The target is the SCP2 domain-containing protein from Candidatus Aminicenantes bacterium.

Target sequence: MAIFRNEEEVRAFFELFLEKIGKSAEASQALHNSGLILHFHLLEPEASVKIDTQSAGSPSGLASSLFFGEEGPQPDLTLEMTAYTLDELWSGKRDIFGALISGKVKISGHMAKASRLVPLLKLIPPIYEETRFEFEKRKTDEL

Starting minibinder sequence: SRELLERAIEFLQKVFEILDEDGELSVDQVVEQAEDYLPEDAEEIAEALRAVAEESGGEVSPAEIVSALIGVLRRILRRADEEDEDEDQ

Backbone model:
Amino acid sequence: MAIFRNEEEVRAFFELFLEKIGKSAEASQALHNSGLILHFHLLEPEASVKIDTQSAGSPSGLASSLFFGEEGPQPDLTLEMTAYTLDELWSGKRDIFGALISGKVKISGHMAKASRLVPLLKLIPPIYEETRFEFEKRKTDEL
Amino acid sequence: SRELLERAIEFLQKVFEILDEDGELSVDQVVEQAEDYLPEDAEEIAEALRAVAEESGGEVSPAEIVSALIGVLRRILRRADEEDEDEDQ
């Protein structure tokens, strides 16, 4: 069972996810403070998503903060993982540091800047769970 | 083992916390932490990190330190898993 069927589902999910983050002042501020262009290079399905975290935390934010495929600026950090690993991490079922040690996540770029995401790591699971629930509900209602 | 993995995770997390708080990271800081988290492996960790610093002429970035630490932790854990398999016989 695939976490995402294709790249279009990845796009729709990340759009909803950032919308949910935008409704949390704490999560929005943490994302904005990181000041990074983050690249999630997902496998199975192959998809690239870039988040400009500074734009995501601003009032003009969401439409200018997400880029897909080959679009968008050069990233500061690239995180490579399967969609299954992303689901484990963002649902809180797998520790990010354990995933780095075991090689399930590969990080490249300006690695020292990854420390800027530490405050955000605590905030992801409940927002991800809410996003996942709403996303799956929308898919069921469309059937 | 599971306990070893948990200590390695805590160690790597501590290293990222130092980097987040200070905005920088040194080999000596990481080596100091290794004694607290993985005392039986601390010498191996220190040797790996100092080797990377030596290859870099004594100037090593936080990214190089973190990468080397992940590598040596993976090696330690892989060796421990092999020992556990032998004990299952």

All structures and effects on binding described here come from a prediction model, not from laboratory measurement.

The first step is p.Ile9Thr/p.Ala63Ser. Binder Ile9, in helix 1, contacts target Asp95, Phe97 and Gly98, while binder Ala63, in helix 4, contacts target Met111. From what the model says, the pair likely enhances binding, and it becomes the baseline. Thr9 keeps Phe97 and Gly98, Ser63 keeps Met111, and binder Leu12 gains target Leu100. Small hydroxyl side chains may suit these sites, although neither change is tested alone.

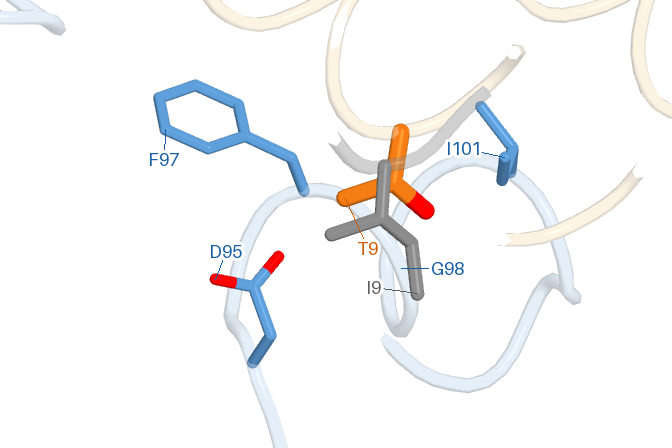
Binder p.Ile9Thr beside target Asp95, Phe97, Gly98 and Ile101, with the old side chain gray, the new one orange and target residues blue. Here and below, any dashes link polar atoms that lie close in one sampled model; a bond that most other predictions lack is treated as absent in the text.

Binder Ile70, in helix 4, rests against target Leu100. Consider p.Ile70Phe, which tends to worsen predicted binding greatly. The ring keeps Leu100 and reaches target Ile107 and Met111, but binder Leu12 loses Leu100. A rigid aromatic group may crowd this site and disturb neighboring packing.

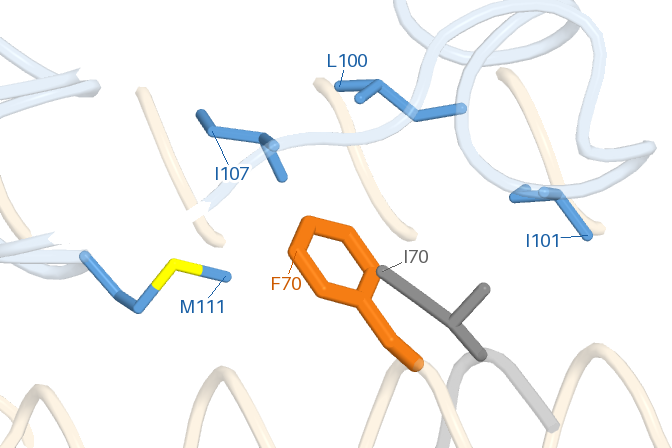
Binder p.Ile70Phe with target Leu100, Ile101, Ile107 and Met111.

In p.Ile70Glu/p.Leu73Gln, the replaced residues contact target Leu100 and Ile101, respectively. Introducing both into the binder sharply decreases its predicted affinity. The model cannot place this variant reliably, so its contacts are unknown. Burying charged and polar groups against aliphatic side chains is probably costly.

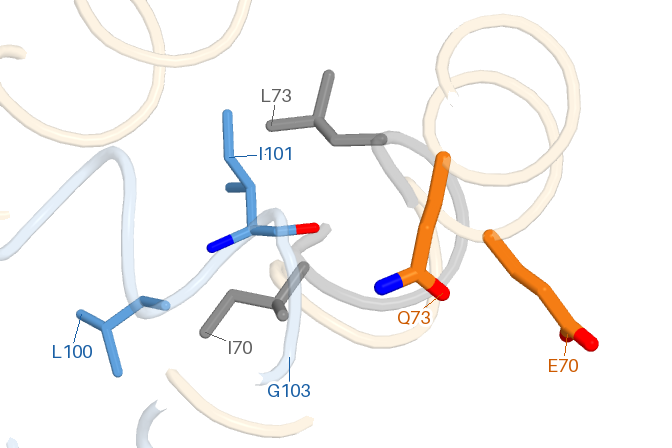
Binder p.Ile70Glu/p.Leu73Gln laid onto the baseline pose, with target Leu100, Ile101 and Gly103.

The next step, p.Leu19Glu/p.Ser63Gly, alters binder residues touching target Ala112 and Met111, respectively. For this variant, the computed affinity declines. Glu19 still meets Ala112, while Gly63 only grazes Met111. A carboxylate is a poor partner for alanine, and glycine both removes a side chain and can loosen a helix, so either change could be responsible.

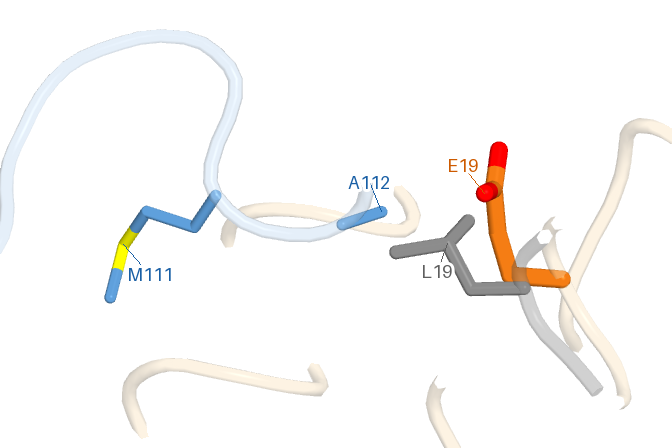
Binder p.Leu19Glu with target Met111 and Ala112.

The change p.Phe16His replaces a helix 1 ring that lies against target Phe97 and Ala114. The model says it severely weakens the interface. His16 keeps Phe97 but trades Ala114 for target Ser115 and Val118, and binder Leu12 loses target Leu100. The smaller, more polar imidazole probably fills this hydrophobic site less well.

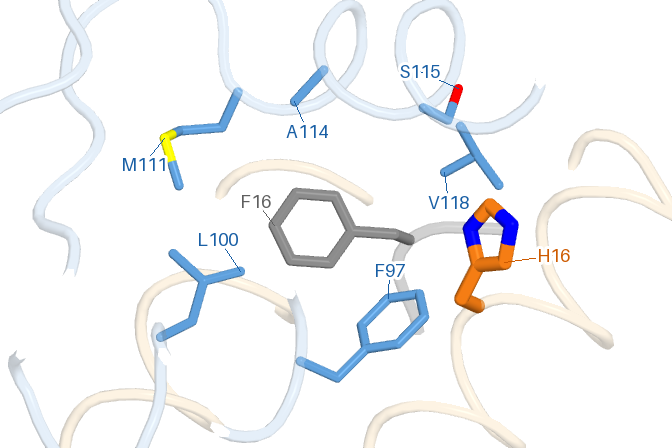
Binder p.Phe16His with target Phe97, Leu100, Met111, Ala114, Ser115 and Val118.

In p.Leu5Met/p.Leu19Val, the outgoing Leu5 brushes target Ile101 and Leu19 contacts target Ala112. With these changes, the binder likely ranks alongside the baseline, which is retained. Met5 lightly touches target Gly98, and Val19 preserves the Ala112 contact. Both positions appear to accept a conservative nonpolar replacement.

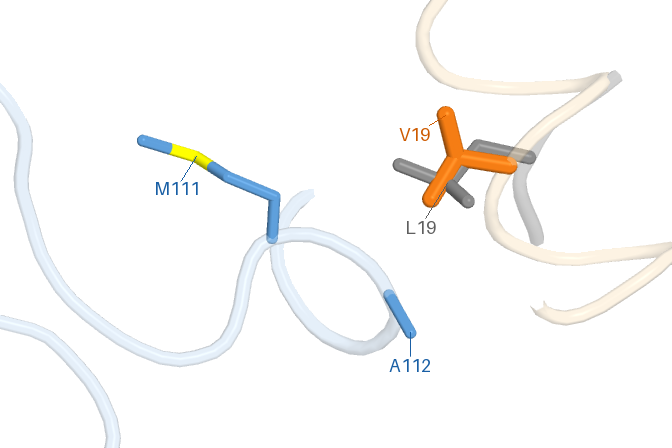
Binder p.Leu19Val with target Met111 and Ala112.

The pair p.Leu12Phe/p.Gln13Val affects the middle of helix 1, where Leu12 contacts target Phe97, Leu100 and Ile101, and Gln13 contacts Phe97. From what the model says, it likely diminishes binding substantially. Both new residues keep those partners, but binder Thr9 loses target Gly98. The helix may sit differently, though this step cannot show which change is responsible.

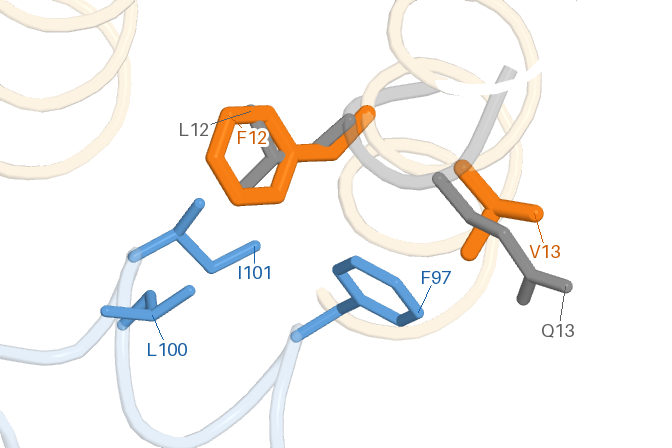
Binder p.Leu12Phe/p.Gln13Val with target Phe97, Leu100 and Ile101.

Consider p.Gln13Val alone, again at the residue beside target Phe97: it tends to worsen modelled binding greatly. Val13 still touches Phe97, and binder Thr9 again loses target Gly98. This change suffices to explain the preceding loss, leaving the effect of Phe12 unresolved. Short, beta-branched valine may cover the ring less well than glutamine, and it is less favorable in a helix.

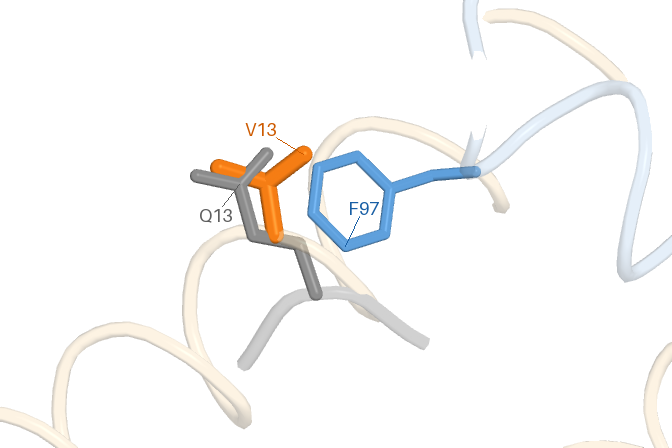
Binder p.Gln13Val with target Phe97.

The changes p.Val66Leu/p.Ser67Val fall on helix 4 residues that make no consistent target contact in the baseline. Introducing them increases the binder's predicted affinity, and both are carried forward. Leu66 and Val67 each contact target Met111. Greater reach at one position and more nonpolar surface at the other probably help enclose the methionine, although their contributions are not separated.

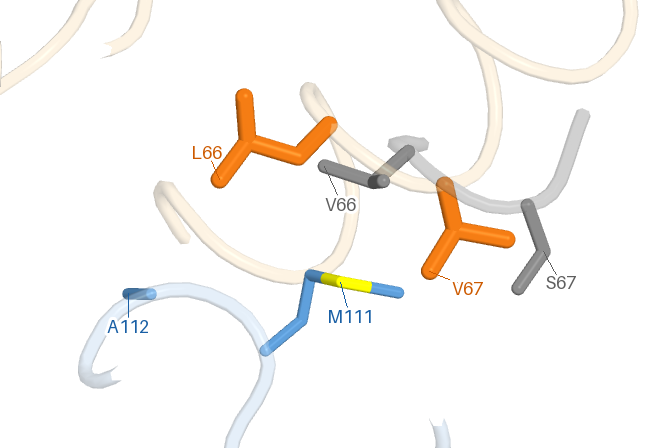
Binder p.Val66Leu/p.Ser67Val with target Met111 and Ala112.

In p.Leu19Phe/p.Ile70Asn, the outgoing Leu19 contacts target Ala112 and Ser115, while Ile70 only skims target Leu100 and Met111. For this variant, the predicted affinity declines. Phe19 keeps only Ala112, and Asn70 settles against Leu100 and Met111. Several surrounding contacts shift, and binder Arg74 loses its hydrogen bond to the Leu100 backbone. An amide in nonpolar surroundings, the bulkier ring, or both may be at fault.

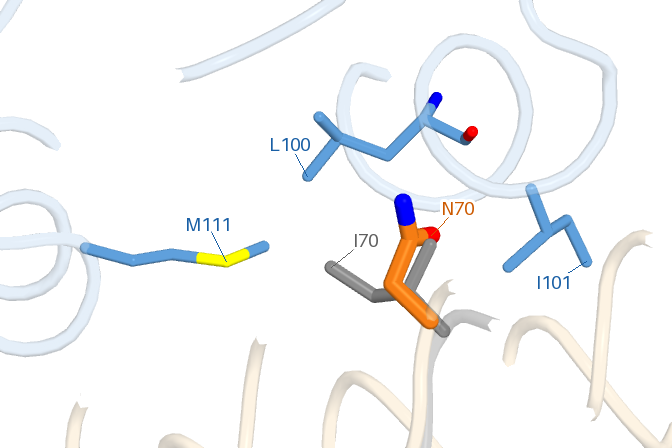
Binder p.Ile70Asn with target Leu100, Ile101 and Met111.

The change p.Asp20Tyr replaces a short, acidic helix 1 residue that touches target Ser115. The model says it strengthens the interface, and the variant becomes the baseline. Tyr20 keeps Ser115 and extends to target Arg116 and Pro119. Elsewhere, binder Leu5 gains target Ile101 as binder Leu12 loses it. The longer side chain probably helps by covering more of this target helix.

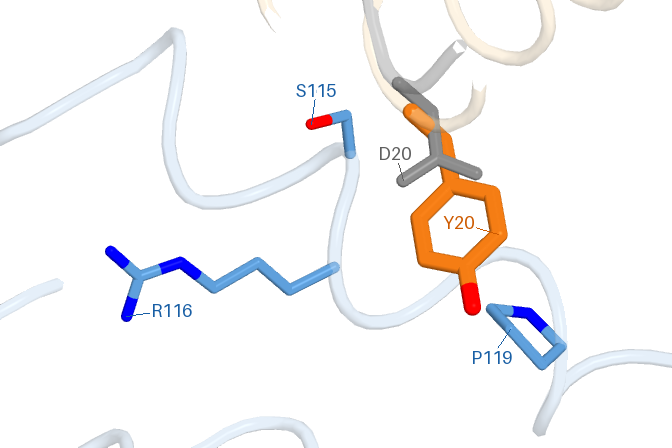
Binder p.Asp20Tyr with target Ser115, Arg116 and Pro119.

The step p.Ile70Met/p.Leu77Met replaces helix 4 residues that graze target Leu100 and contact target Ile101, respectively. With both methionines, the binder likely ranks level with the baseline, and neither is kept. Met77 retains Ile101, and Met70 reaches target Leu100, Ile107 and Met111. Phe70 had the same partners, suggesting that a flexible chain fits where a rigid ring does not.

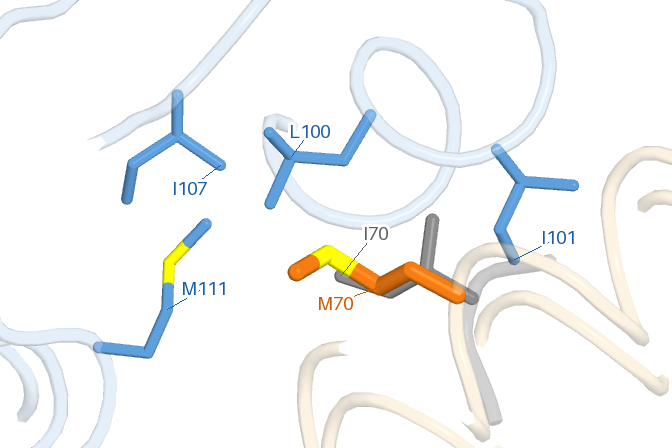
Binder p.Ile70Met with target Leu100, Ile101, Ile107 and Met111.

Both residues replaced in p.Ala8Ser/p.Leu73Pro face target Ile101, Ala8 marginally and Leu73 closely. From what the model says, the pair likely diminishes binding severely. Ser8 and Pro73 keep similar contacts, but binder Leu77 loses Ile101. Proline lacks the backbone hydrogen that a helix needs and probably distorts helix 4, though a contribution from Ser8 is not excluded.

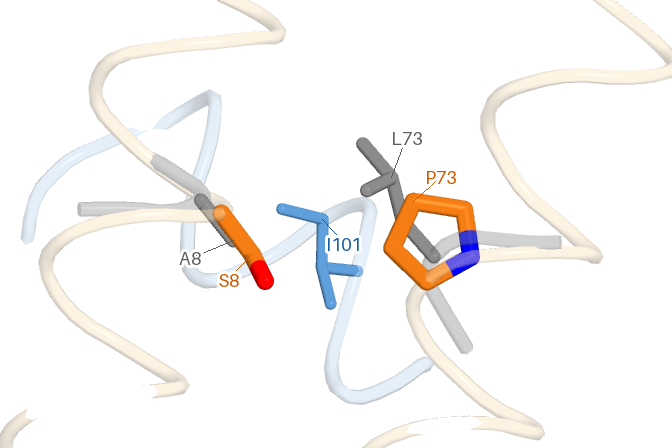
Binder p.Ala8Ser/p.Leu73Pro with target Ile101.

Binder Ser26 lies in a loop with no persistent target contact, whereas Val67 touches target Met111. Consider p.Ser26Thr/p.Val67Ala, which tends to leave predicted binding about where it was, so the baseline stands. Thr26 remains uninvolved, and Ala67 still reaches Met111. A methyl group therefore seems sufficient at position 67.

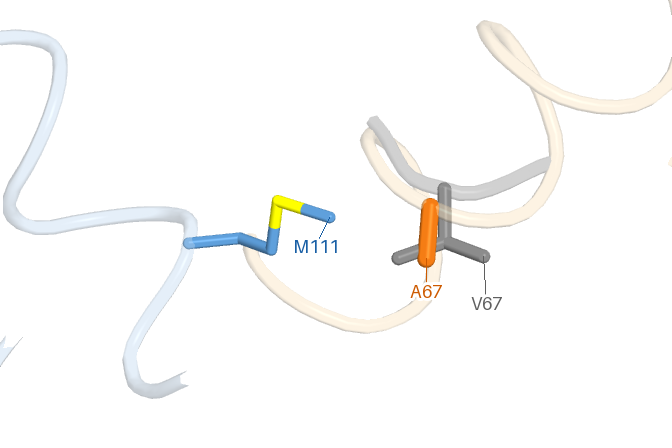
Binder p.Val67Ala with target Met111.

In p.Tyr20Phe/p.Leu77Val, the outgoing tyrosine contacts target Ser115, Arg116 and Pro119, and the leucine contacts target Ile101. Introducing the pair leaves the computed affinity essentially unchanged, and it is not adopted. Both replacements keep their partners, and binder Arg74 gains a hydrogen bond to the Ile101 backbone. The tyrosine hydroxyl appears dispensable, and position 77 seems to tolerate a smaller residue.

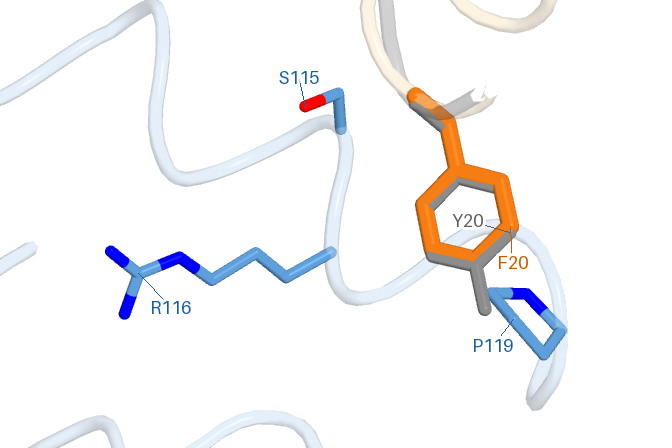
Binder p.Tyr20Phe with target Ser115, Arg116 and Pro119.

The change p.Tyr20Glu puts an acid in place of the ring lying across target Ser115, Arg116 and Pro119. For this variant, the predicted affinity holds roughly steady, and Tyr20 stays. Glu20 loses Arg116 but keeps Ser115 and Pro119. The earlier gain thus seems to require neither aromaticity nor removal of charge. Reach may matter more, since tyrosine, phenylalanine and glutamate all touch Pro119, whereas aspartate does not.

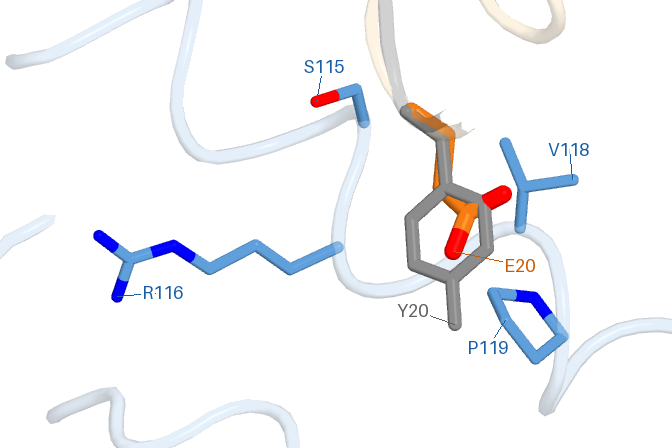
Binder p.Tyr20Glu with target Ser115, Arg116, Val118 and Pro119.

The pair p.Thr9Leu/p.Leu66Val replaces Thr9, which in this baseline contacts target Asp95, Phe97 and Gly98, and Leu66, which contacts target Met111. The model says it greatly weakens the interface. Both new residues keep the same partners, so the contacts offer little explanation. Leucine may be too large beside Gly98, or valine too short to cover Met111 well.

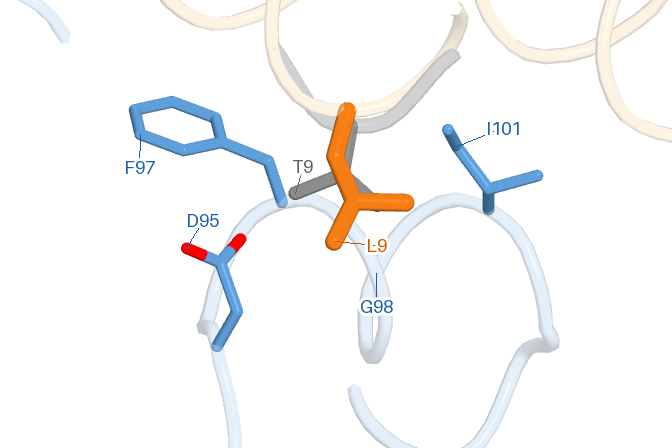
Binder p.Thr9Leu with target Asp95, Phe97, Gly98 and Ile101.

In p.Tyr20Phe/p.Arg74Phe, Tyr20 starts against target Ser115, Arg116 and Pro119, while Arg74 touches target Ile101 and hydrogen-bonds to the backbone of target Leu100. With these changes, the binder likely ranks alongside the baseline, which again stands. Phe20 keeps its partners, whereas Phe74 gives up both interactions and meets target Ser102. The arginine's hydrogen bond is apparently not essential, or the new packing offsets its loss.

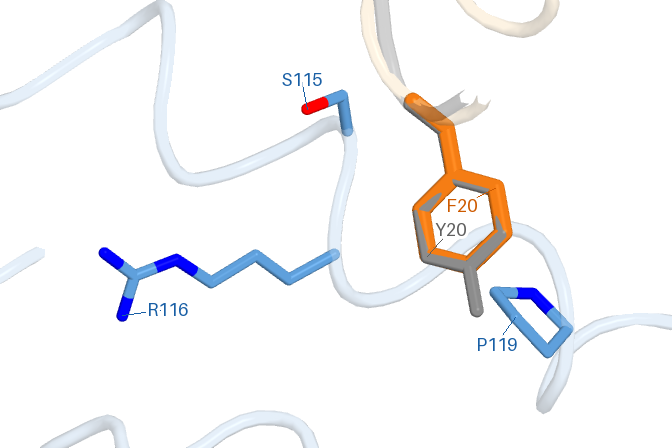
Binder p.Tyr20Phe with target Ser115, Arg116 and Pro119.

The step p.Leu5Tyr/p.Leu73Tyr replaces leucines that both contact target Ile101. From what the model says, it likely diminishes binding by a wide margin. Tyr5 moves to target Gly98 and hydrogen-bonds to its backbone, while Tyr73 keeps Ile101. However, binder Arg74 and Leu77 lose Ile101, and binder Val67 loses target Met111. One or both rings may be pushing helix 4 away.

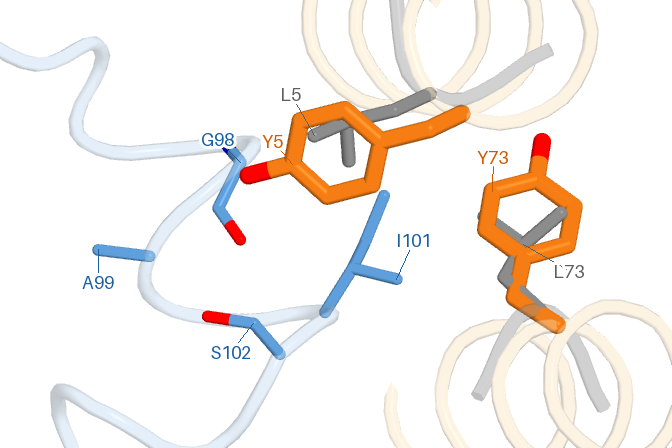
Binder p.Leu5Tyr/p.Leu73Tyr with target Gly98, Ala99, Ile101 and Ser102.

The best design overall carries p.Ile9Thr/p.Asp20Tyr/p.Ala63Ser/p.Val66Leu/p.Ser67Val. It is predicted to bind far better than the starting design, with a confidently modelled interface in which binder Ser63 hydrogen-bonds to the backbone of target Ala112.

Final sequence: SRELLERATEFLQKVFEILYEDGELSVDQVVEQAEDYLPEDAEEIAEALRAVAEESGGEVSPSEILVALIGVLRRILRRADEEDEDEDQ

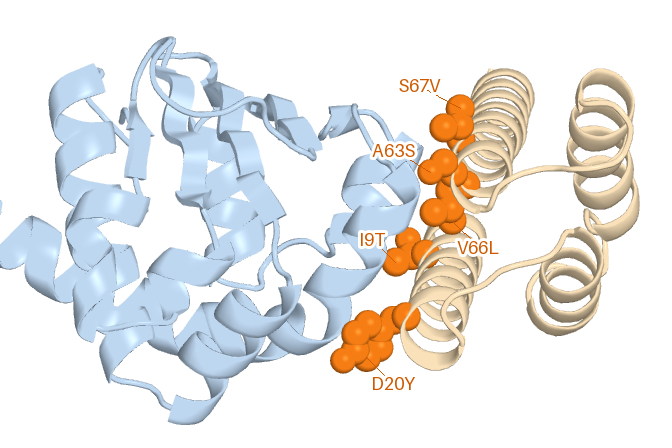
The final complex, with the target pale blue, the binder pale orange and side chains that differ from the start as orange spheres.

The predictions favor a binder whose helices 1 and 4 cover the hydrophobic surface formed by target Phe97, Leu100, Ile101 and Met111. Around target Phe97, they favor binder Phe16 and Gln13, each costly to replace in the single change tested, alongside Leu12 and a compact Thr9. Target Ile101 is best served by aliphatic residues at binder positions 5, 73 and 77, and target Met111 by Leu66 with a small nonpolar residue at 67. Near target Ala112, the preferred residues are Ser63 and an aliphatic side chain at 19. Binder position 70 suits isoleucine or methionine, and position 20 a side chain long enough to reach target Pro119.

The predictions disfavor histidine at binder position 16, valine at 13 and phenylalanine at 70. On the less direct evidence of paired changes, they also disfavor polar residues at 70 and 73, tyrosines crowding target Ile101, and proline or glycine in helix 4. Additional contacts alone do not ensure better predicted binding, and the fit of each side chain appears to matter more.